# Binding a winged-helix regulator with a nanobody: lessons from residue replacements

The surface covered by this binder is a mostly greasy patch of helix with charged residues around its rim. It belongs to a winged helix-turn-helix transcriptional regulator of the MarR family, from Actinomycetes; such proteins typically bind DNA. The binder is a nanobody, numbered sequentially along the chain shown.

Target sequence: MTQLHVMRARQLFRDLGLHPGHELLMMYLWDTGPRRQSDLAAAFDTDSASMTRTVQRLERAGFVRRRPDPSDGRATLVETTPAGMALRGQVEKLWADLEDVTTGDMTQDERRVLLHGLERVEDNLAARQRPDPASAD

Starting binder sequence: QVQLQESGGGLVQAGGSLRLSCAASGTLDSDSVMGWYRQAPGKEREFVATIDTGGSTDYADSVKGRFTISRDNAKNTVYLQMNSLKPEDTAVYYCAVLNFYGRARWYWGQGTQVTVSS

A model of the two together, with the target as the first chain:
């Protein structure tokens, strides 16, 4: 189930020309909100140069923006754009369609908990399911 | 399939205004995002502004307060009102649409020239 949800999101990202692992970074940002680029590097256990390249690719694709952290102008915040949030909406639609096919006989409460739980897990913990994509290039 | 037609570019004096339009043909998903990018001579293409179907906007820092993006969902048309234009705004402006109907994809227009004289 969780692996299938990740595979479906990855195909959407692949259709948009994004690299493997970009879906995990987007899912993380959807859950956490804006994060310092250094915090992203730490969360994904990668060096700052590799995270910079990933963020630049996503920014060039229009899904994130970098701006100075208002609390520390030396730090860079990474946040999602309206296009990045549109991707979240599409992922949620893919997961809702899968829920209807696979869990249609579950109670309303069970379906709601499963959907929200899977969405949060994939946003927060999806990176734990595979090696850091930046280190694999 | 989405095809994009830009209009409204031209030559304007610094401090002046222009309004760009871009009409999309074809079917747009309810989550589609429309926007504008620009490319100055000798530079990489850069983000200008986007807007989703609900009216949520994003702007490059260099244009905030001067440019306003808007969208007519019934006509599948996006507009960019450009005020207080500077010579640094001189570029080819490209309409862009992120669409999810069928295959998820960015679509791009042919571009319209904006030239701001000092």
């Amino acid at each position: 189930m969780t692996q299938l949800h990740v595979m479906r999101a990855r195909q959407l990202f692949r259709d948009l020309g994004l690299h493997p692992g970009h879906e995990l970074l987007m899912m993380y940002l959807w859950d956490t909100g804006p994060r310092r680029q250094s915090d992203l590097a730490a969360a994904f256990d990668t060096d700052s140069a590799s995270m910079t390249r990933t963020v630049q690719r996503l920014e060039r694709a229009g899904f994130v923006r970098r701006r100075p952290d208002p609390s520390d102008g030396r730090a860079t915040l990474v946040e999602t754009t309206p296009a990045g949030m549109a991707l979240r909406g599409q992922v949620e639609k893919l997961w809702a369609d899968l829920e209807d096919v696979t869990t249609g006989d579950m109670t309303q409460d069970e379906r709601r908990v499963l959907l929200h739980g899977l969405e949060r897990v994939e946003d927060n913990l999806a990176a734990r399911q595979r090696p850091d994509p930046a280190s694999a290039d | 399939q989405v095809q994009l037609q830009e209009s409204g570019g031209g030559l304007v004096q610094a401090g002046g205004s222009l309004r760009l339009s871009c009409a999309a043909s074809g079917t747009l998903d309810s989550d589609s995002v429309m926007g504008w990018y620009r490319q100055a001579p000798g530079k990489e293409r850069e983000f200008v502004a986007t807007i989703d179907t609900g009216g949520s906007t994003d702007y490059a820092d260099s244009v905030k307060g001067r440019f306003t993006i808007s969208r007519d969902n019934a006509k599948n048309t996006v507009y960019l009102q450009m005020n207080s234009l500077k010579p640094e705004d001189t570029a080819v402006y490209y309409c862009a649409v992120l669409n999810f109907y069928g295959r998820a994809r960015w679509y791009w227009g042919q571009g319209t020239q904006v030239t701001v004289s000092s």

On the target, Leu12, Asp15 and Leu16 lie on one helix, Glu59, Arg60 and Ala61 on another, and Pro82, Ala83, Ala86, Leu87, Gln90 and Lys93 on a third. Gly62, Phe63 and Thr81 are in loops, and Arg65 to Pro68 in strands.

The starting binder met this surface with all three CDRs. In CDR1, Asp31 hydrogen-bonded to the target's Gln90 and formed a salt bridge with its Lys93. In CDR2, Asp58 paired with Arg65. In CDR3, Phe100 lay against Ala86, Leu87 and Gln90, and Leu98 against Phe63 and Ala83.

All structures here are computed, and changes in binding were judged by how a structure prediction model rated the interface, not at the bench. Each variant was compared with the baseline, the best design up to that point, and replaced it only if predicted to bind better.

## Trp106→Met

Trp106, in CDR3, hydrogen-bonded to the backbone of the target's Ala61 and lay against Ala83. The replacement Trp106→Met probably improved binding, by prediction, and the variant became the baseline. Met106 rested on Gly62 and Phe63 instead, and the pose shifted: the binder's Tyr37 now hydrogen-bonded to the backbone of Gly62, and its Arg45 to that of Arg60. Perhaps the slimmer, more flexible methionine let the framework settle closer.

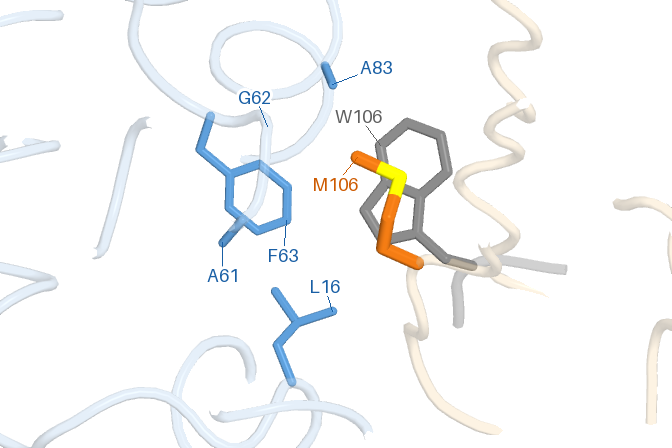
Close-up of Trp106→Met, with the old side chain gray, the new one orange and target residues including Ala61, Gly62, Phe63 and Ala83 blue. The close-ups each come from a single predicted structure, whose polar contacts are dashed; the discussion ignores those that don't recur across predictions.

## Thr50→Val

Thr50, in CDR2, sat against the target's Pro82. It was binding to the target that was assessed for the Thr50→Val variant, and it was predicted to bind less strongly than the baseline. Val50 kept the contact with Pro82, so the contacts do not explain the drop. The two side chains are similar in size, which suggests that losing the polar hydroxyl mattered.

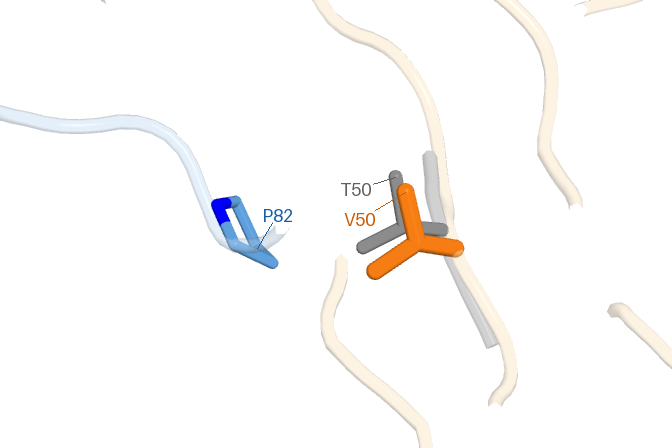
Close-up of Thr50→Val beside the target's Pro82.

## Asp31→Trp with Phe100→Arg

This variant changed CDR1 and CDR3 together. Asp31 held Gln90 and Lys93 of the target, while Phe100 covered Ala86, Leu87 and Gln90. Binder with Asp31→Trp and Phe100→Arg: a far weaker predicted hit than the baseline. The model settled on no reliable pose, so new contacts cannot be read. A likely reason is that the pair removed a negative charge facing a lysine and put a positive one on a greasy patch, though the two effects cannot be separated.

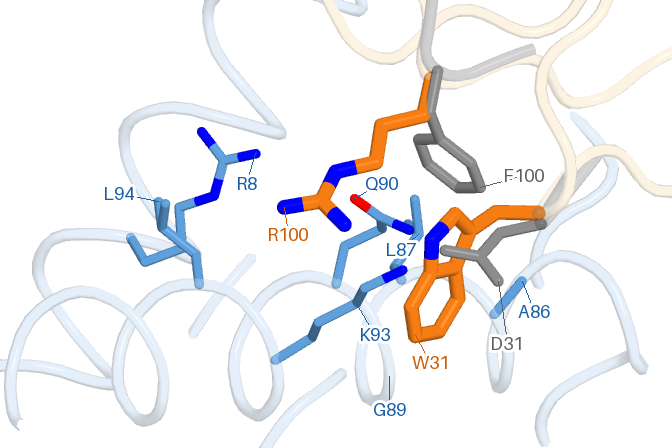
Close-up of Asp31→Trp and Phe100→Arg, laid onto the earlier design's pose, with target residues including Ala86, Leu87, Gln90 and Lys93.

## Thr50→Asn with Tyr59→Glu

Both positions are in CDR2. Thr50 touched Pro82, and Tyr59 only grazed Arg65 of the target. Together, Thr50→Asn and Tyr59→Glu probably improved binding, by prediction, and the variant became the baseline. Asn50 kept its place against Pro82 and added a hydrogen bond to the backbone of Ala83; Glu59 still only grazed Arg65. The new hydrogen bond is a plausible reason, but the pair was not split, so Glu59 may have contributed.

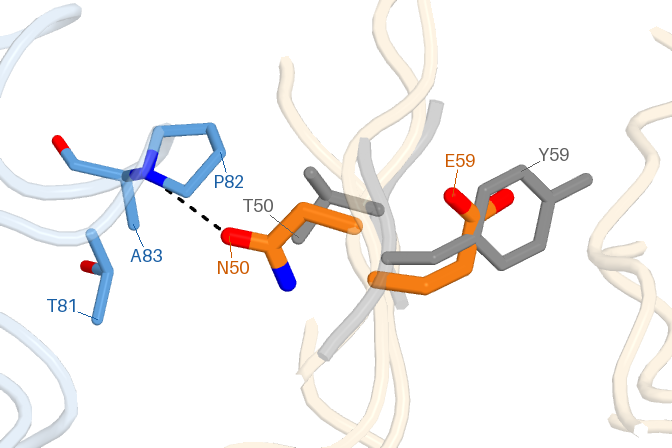
Close-up of Thr50→Asn and Tyr59→Glu near the target's Thr81, Pro82 and Ala83.

## Phe100→Tyr with Arg103→Lys

Both replacements fell in CDR3. Phe100 lay on Ala86, Leu87 and Gln90, and Arg103 formed a salt bridge with the target's Asp15. It was binding to the target that was assessed for this double variant, and it was predicted to bind far less strongly than the baseline. Tyr100 no longer reached Ala86, Lys103 touched Asp15 without the salt bridge, and Asn50 lost its hydrogen bond to Ala83. Tyrosine's added hydroxyl may suit this greasy patch poorly, but either replacement could be responsible.

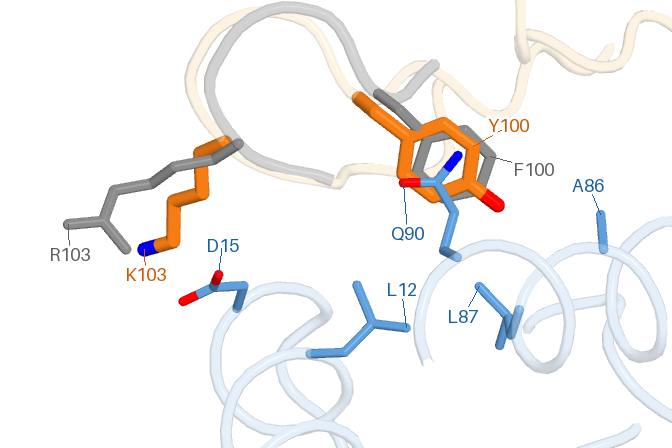
Close-up of Phe100→Tyr and Arg103→Lys, with target residues including Asp15, Ala86, Leu87 and Gln90.

## Asn50→Val with Phe100→Tyr

Here Asn50, bonded to the backbone of Ala83, and Phe100, on Ala86, Leu87 and Gln90, changed together. Binder with Asn50→Val and Phe100→Tyr: a far weaker predicted hit than the baseline. The modelled pose was too uncertain to show what replaced the old contacts. Valine cannot make asparagine's side-chain hydrogen bond, which may be part of the loss.

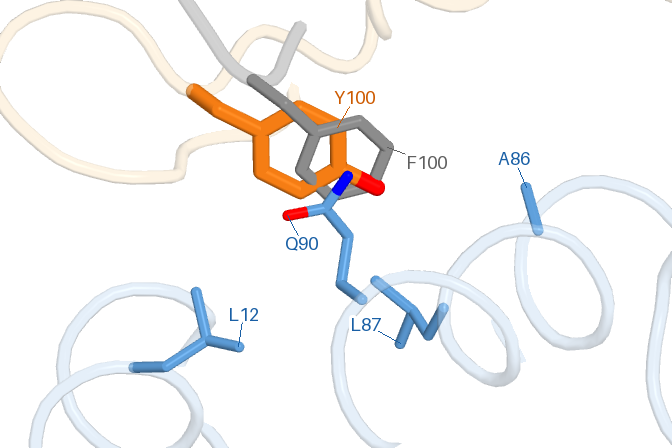
Close-up of Phe100→Tyr, with the target's Leu12, Ala86, Leu87 and Gln90.

## Asn50→Asp with Phe100→Tyr

The same two baseline residues changed again, this time with a negative charge at position 50. This pair probably impaired binding severely, by prediction. The binder took up a different pose, in which Asp50 formed salt bridges with the target's Arg53 and Arg57, while Tyr100 touched His19 and Gly21 and hydrogen-bonded to Thr54. The likely lesson is that new charge pairs did not make up for leaving the original site.

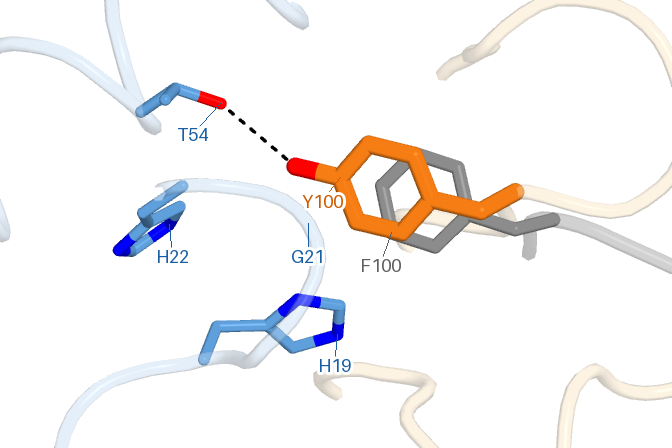
Close-up of Phe100→Tyr, the old binder laid onto the new pose, with the target's His19, Gly21, His22 and Thr54.

## Asp31→Thr with Leu98→Pro

Asp31 held Gln90 and Lys93, and Leu98, in CDR3, nestled among Phe63, Ala83 and Leu87 of the target. It was binding to the target that was assessed for this double variant, and it was predicted to bind far less strongly than the baseline. No pose was dependable enough to read. Threonine has no charge to offer Lys93, and proline is smaller and more rigid than leucine; either could have done the damage.

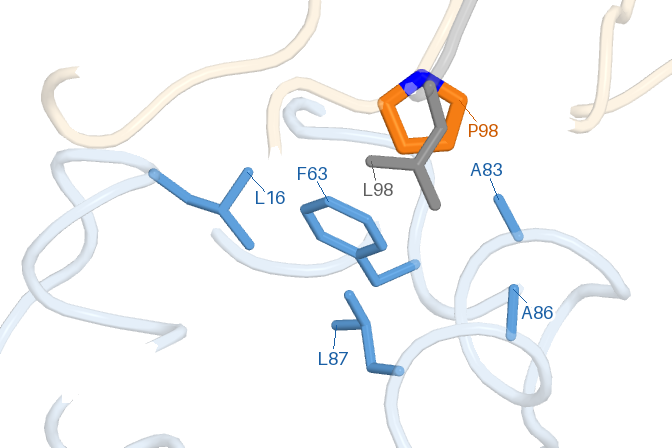
Close-up of Leu98→Pro, laid onto the earlier design's pose, with target residues including Phe63, Ala83 and Leu87.

## Asn50→Ile

This replacement tested position 50 alone. Asn50 touched Pro82 and hydrogen-bonded to the backbone of Ala83. Binder with Asn50→Ile: a weaker predicted hit than the baseline. Ile50 rested on both Pro82 and Ala83, but the salt bridges from Asp58 to Arg65 and from Arg103 to Asp15 disappeared, as did Phe47's contact with Thr81. Greasy contact probably did not repay the lost polar one.

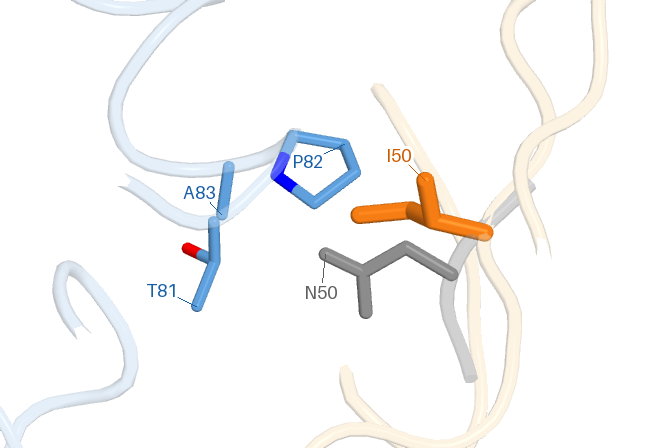
Close-up of Asn50→Ile near the target's Thr81, Pro82 and Ala83.

## Asn50→Leu with Met106→Ile

Asn50 kept its contacts with Pro82 and Ala83 in the baseline, and Met106 lay on Gly62 and Phe63. Together, Asn50→Leu and Met106→Ile probably impaired binding severely, by prediction. The pose was unreliable, so new contacts are unknown. Leucine again lacks asparagine's polar group, but the part played by Ile106 remains open.

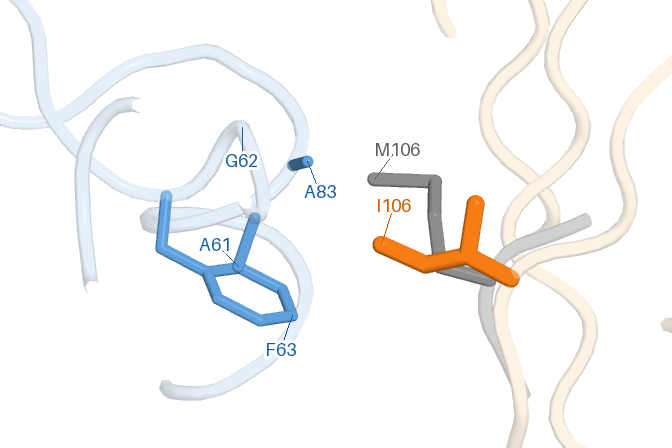
Close-up of Met106→Ile, with the target's Ala61, Gly62, Phe63 and Ala83.

## Asn50→Asp

Now aspartate replaced Asn50 with nothing else changed, at the spot beside Pro82 and Ala83. It was binding to the target that was assessed for the Asn50→Asp variant, and it was predicted to bind far less strongly than the baseline. The model gave no trustworthy pose. The two side chains are nearly the same size, so the added negative charge is the likely culprit.

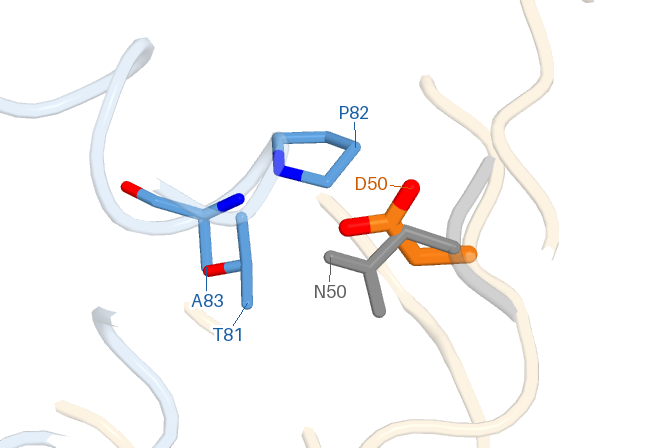
Close-up of Asn50→Asp, laid onto the earlier design's pose, with the target's Thr81, Pro82 and Ala83.

## Asp31→His

Asp31, hydrogen-bonded to Gln90 and paired with Lys93, was replaced on its own. Binder with Asp31→His: a far weaker predicted hit than the baseline. His31 merely grazed Ala86 and Gln90, and Asn50 lost its hydrogen bond to Ala83. Histidine lacks the negative charge that had matched Lys93, which probably explains much of the loss.

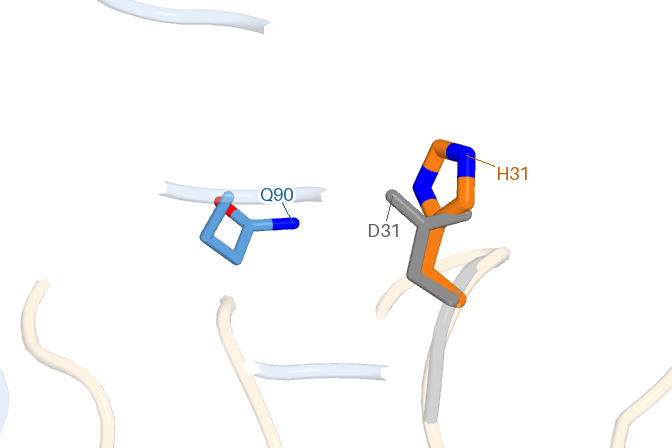
Close-up of Asp31→His, the old binder laid onto the new pose, with the target's Gln90.

## Leu98→Ile

Leu98 filled a space between Phe63, Ala83 and Leu87. The replacement Leu98→Ile probably impaired binding severely, by prediction. Ile98 kept only Phe63, and the pose shifted: Tyr37 moved its hydrogen bond from the backbone of Gly62 to that of Ala61, Phe47 met Gly62, and Arg45 lost its bond to Arg60. Leucine and isoleucine are equally greasy, so shape is the likelier cause.

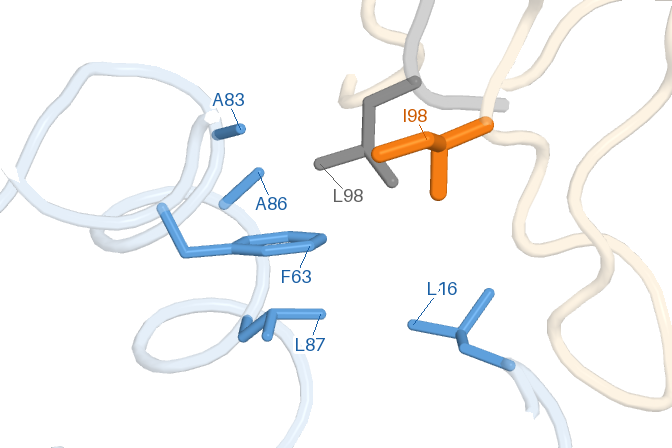
Close-up of Leu98→Ile, with target residues including Phe63, Ala83 and Leu87.

## Asp58→Ala

Asp58, in CDR2, formed a salt bridge with the target's Arg65 and touched Pro82. It was binding to the target that was assessed for the Asp58→Ala variant, and it was predicted to bind more strongly than the baseline, whose place it took. Ala58 lay on Thr81, and in the shifted pose Val33 gained Pro82. Tyr37 bonded to the backbone of Ala61, Arg45 lost its bond to Arg60, and Phe47 left Arg65. These contacts do not clearly explain the gain; Tyr37 made the same move in the much weaker Leu98→Ile variant.

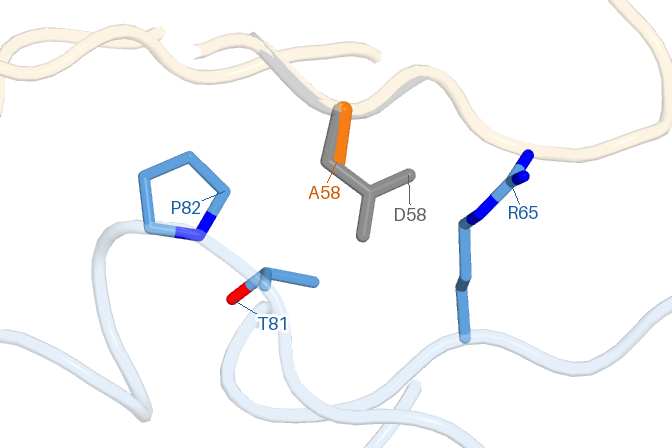
Close-up of Asp58→Ala, the old binder laid onto the new pose, with the target's Arg65, Thr81 and Pro82.

## Ala58→Leu with Phe100→Tyr

Ala58 touched Thr81, and Phe100 still covered Ala86, Leu87 and Gln90. Binder with Ala58→Leu and Phe100→Tyr: a far weaker predicted hit than the baseline. No dependable pose emerged. Leucine's bulk and tyrosine's hydroxyl are both possible causes, and this variant cannot choose between them.

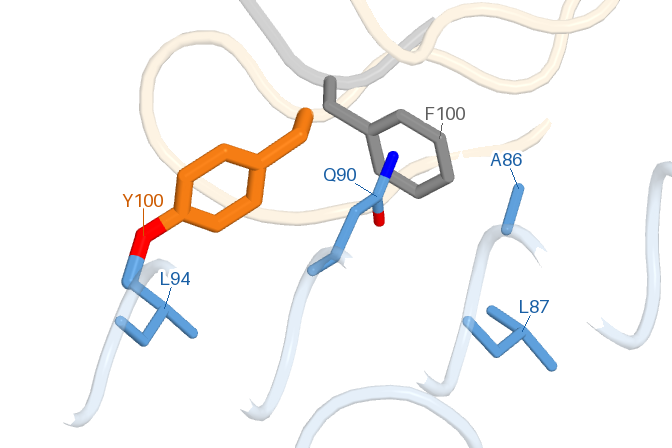
Close-up of Phe100→Tyr, with the target's Ala86, Leu87, Gln90 and Leu94.

## Asp52→Phe with Ser56→Met

In CDR2, Asp52 lay against Pro82, which Ser56 only grazed. Together, Asp52→Phe and Ser56→Met probably impaired binding, by prediction. Phe52 skimmed Pro82 and Ala86, while Met56 settled on Pro82 and Met85. Ala58 also gained Pro82, and Arg103 gained Asp15. More contact did not mean a better prediction, and the contacts do not show why.

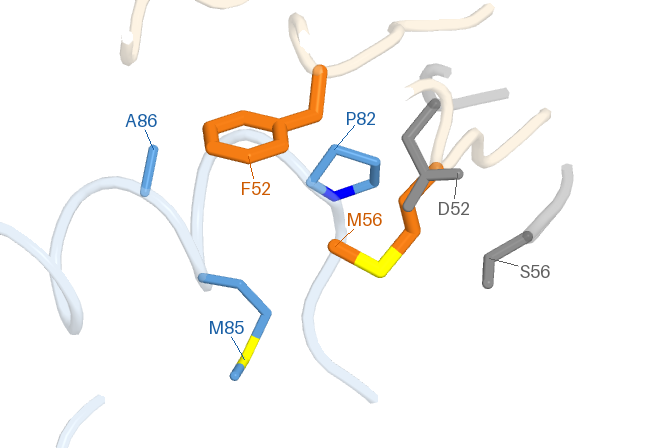
Close-up of Asp52→Phe and Ser56→Met, with the target's Pro82, Met85 and Ala86.

## Ala104→Tyr

Ala104, in CDR3, sat against Leu16 of the target. It was binding to the target that was assessed for the Ala104→Tyr variant, and it was predicted to bind far less strongly than the baseline. Tyr104 reached Leu12 and Gln90 instead, and Leu98 lost its contact with Leu16. The much larger ring probably disturbed a close fit.

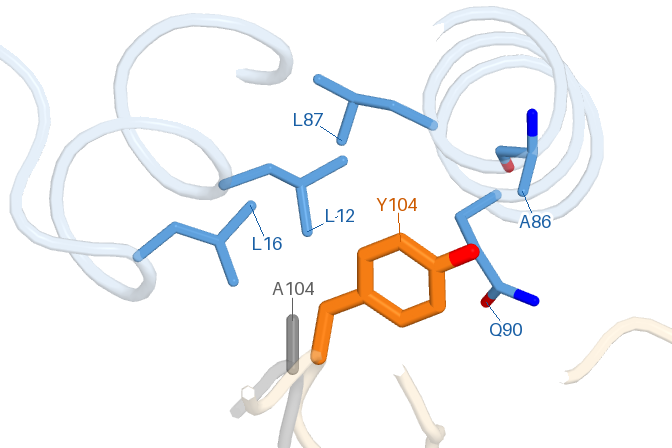
Close-up of Ala104→Tyr, with target residues including Leu12, Leu16 and Gln90.

## The best design

The best design was the Asp58→Ala variant, which also carried Trp106→Met, Thr50→Asn and Tyr59→Glu. It was predicted to bind far more strongly than the starting binder.

Final binder sequence: QVQLQESGGGLVQAGGSLRLSCAASGTLDSDSVMGWYRQAPGKEREFVANIDTGGSTAEADSVKGRFTISRDNAKNTVYLQMNSLKPEDTAVYYCAVLNFYGRARMYWGQGTQVTVSS

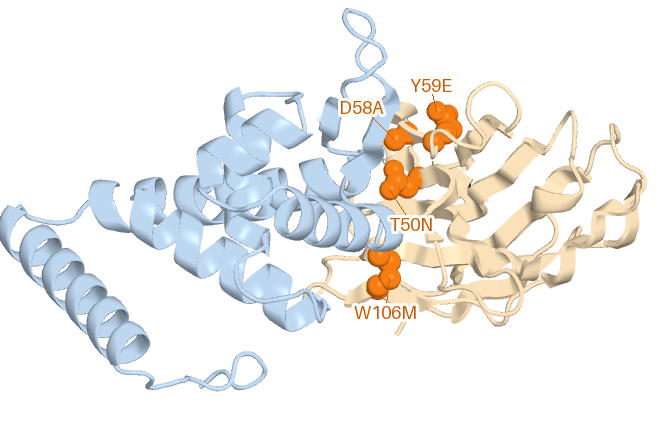
The whole final complex, with the target pale blue, the binder pale orange and the side chains that differ from the start shown as orange spheres.

## What this target wants from a binder

The predictions favor a greasy CDR3 centre with a negative charge at its edge. Position 98 needs leucine, against Leu16 and Ala83; even isoleucine was predicted to be much worse. Position 100 seems to want phenylalanine, over Ala86, Leu87 and Gln90, although its replacements were never tested alone. Position 104 should stay small beside Leu16. Position 31 needs aspartate for Gln90 and Lys93.

Position 50 favors a polar, uncharged side chain. Asparagine did best, bonding to the backbone of Gly62 in the final model; valine and isoleucine were predicted to be worse, and aspartate much worse. At position 58, alanine beat aspartate despite the lost salt bridge, so a charge pair is not always worth keeping. Methionine beat tryptophan at 106, though it made no notable contact of its own in the final model.

The framework helps too: Tyr37 bonds to the backbone of Ala61, and Glu44 pairs with Arg60. Lys64 lies near Arg65, a like-charge clash that may be worth relieving. Above all, the predictions advise against bulk at 104, charge at 50 and the loss of aspartate at 31.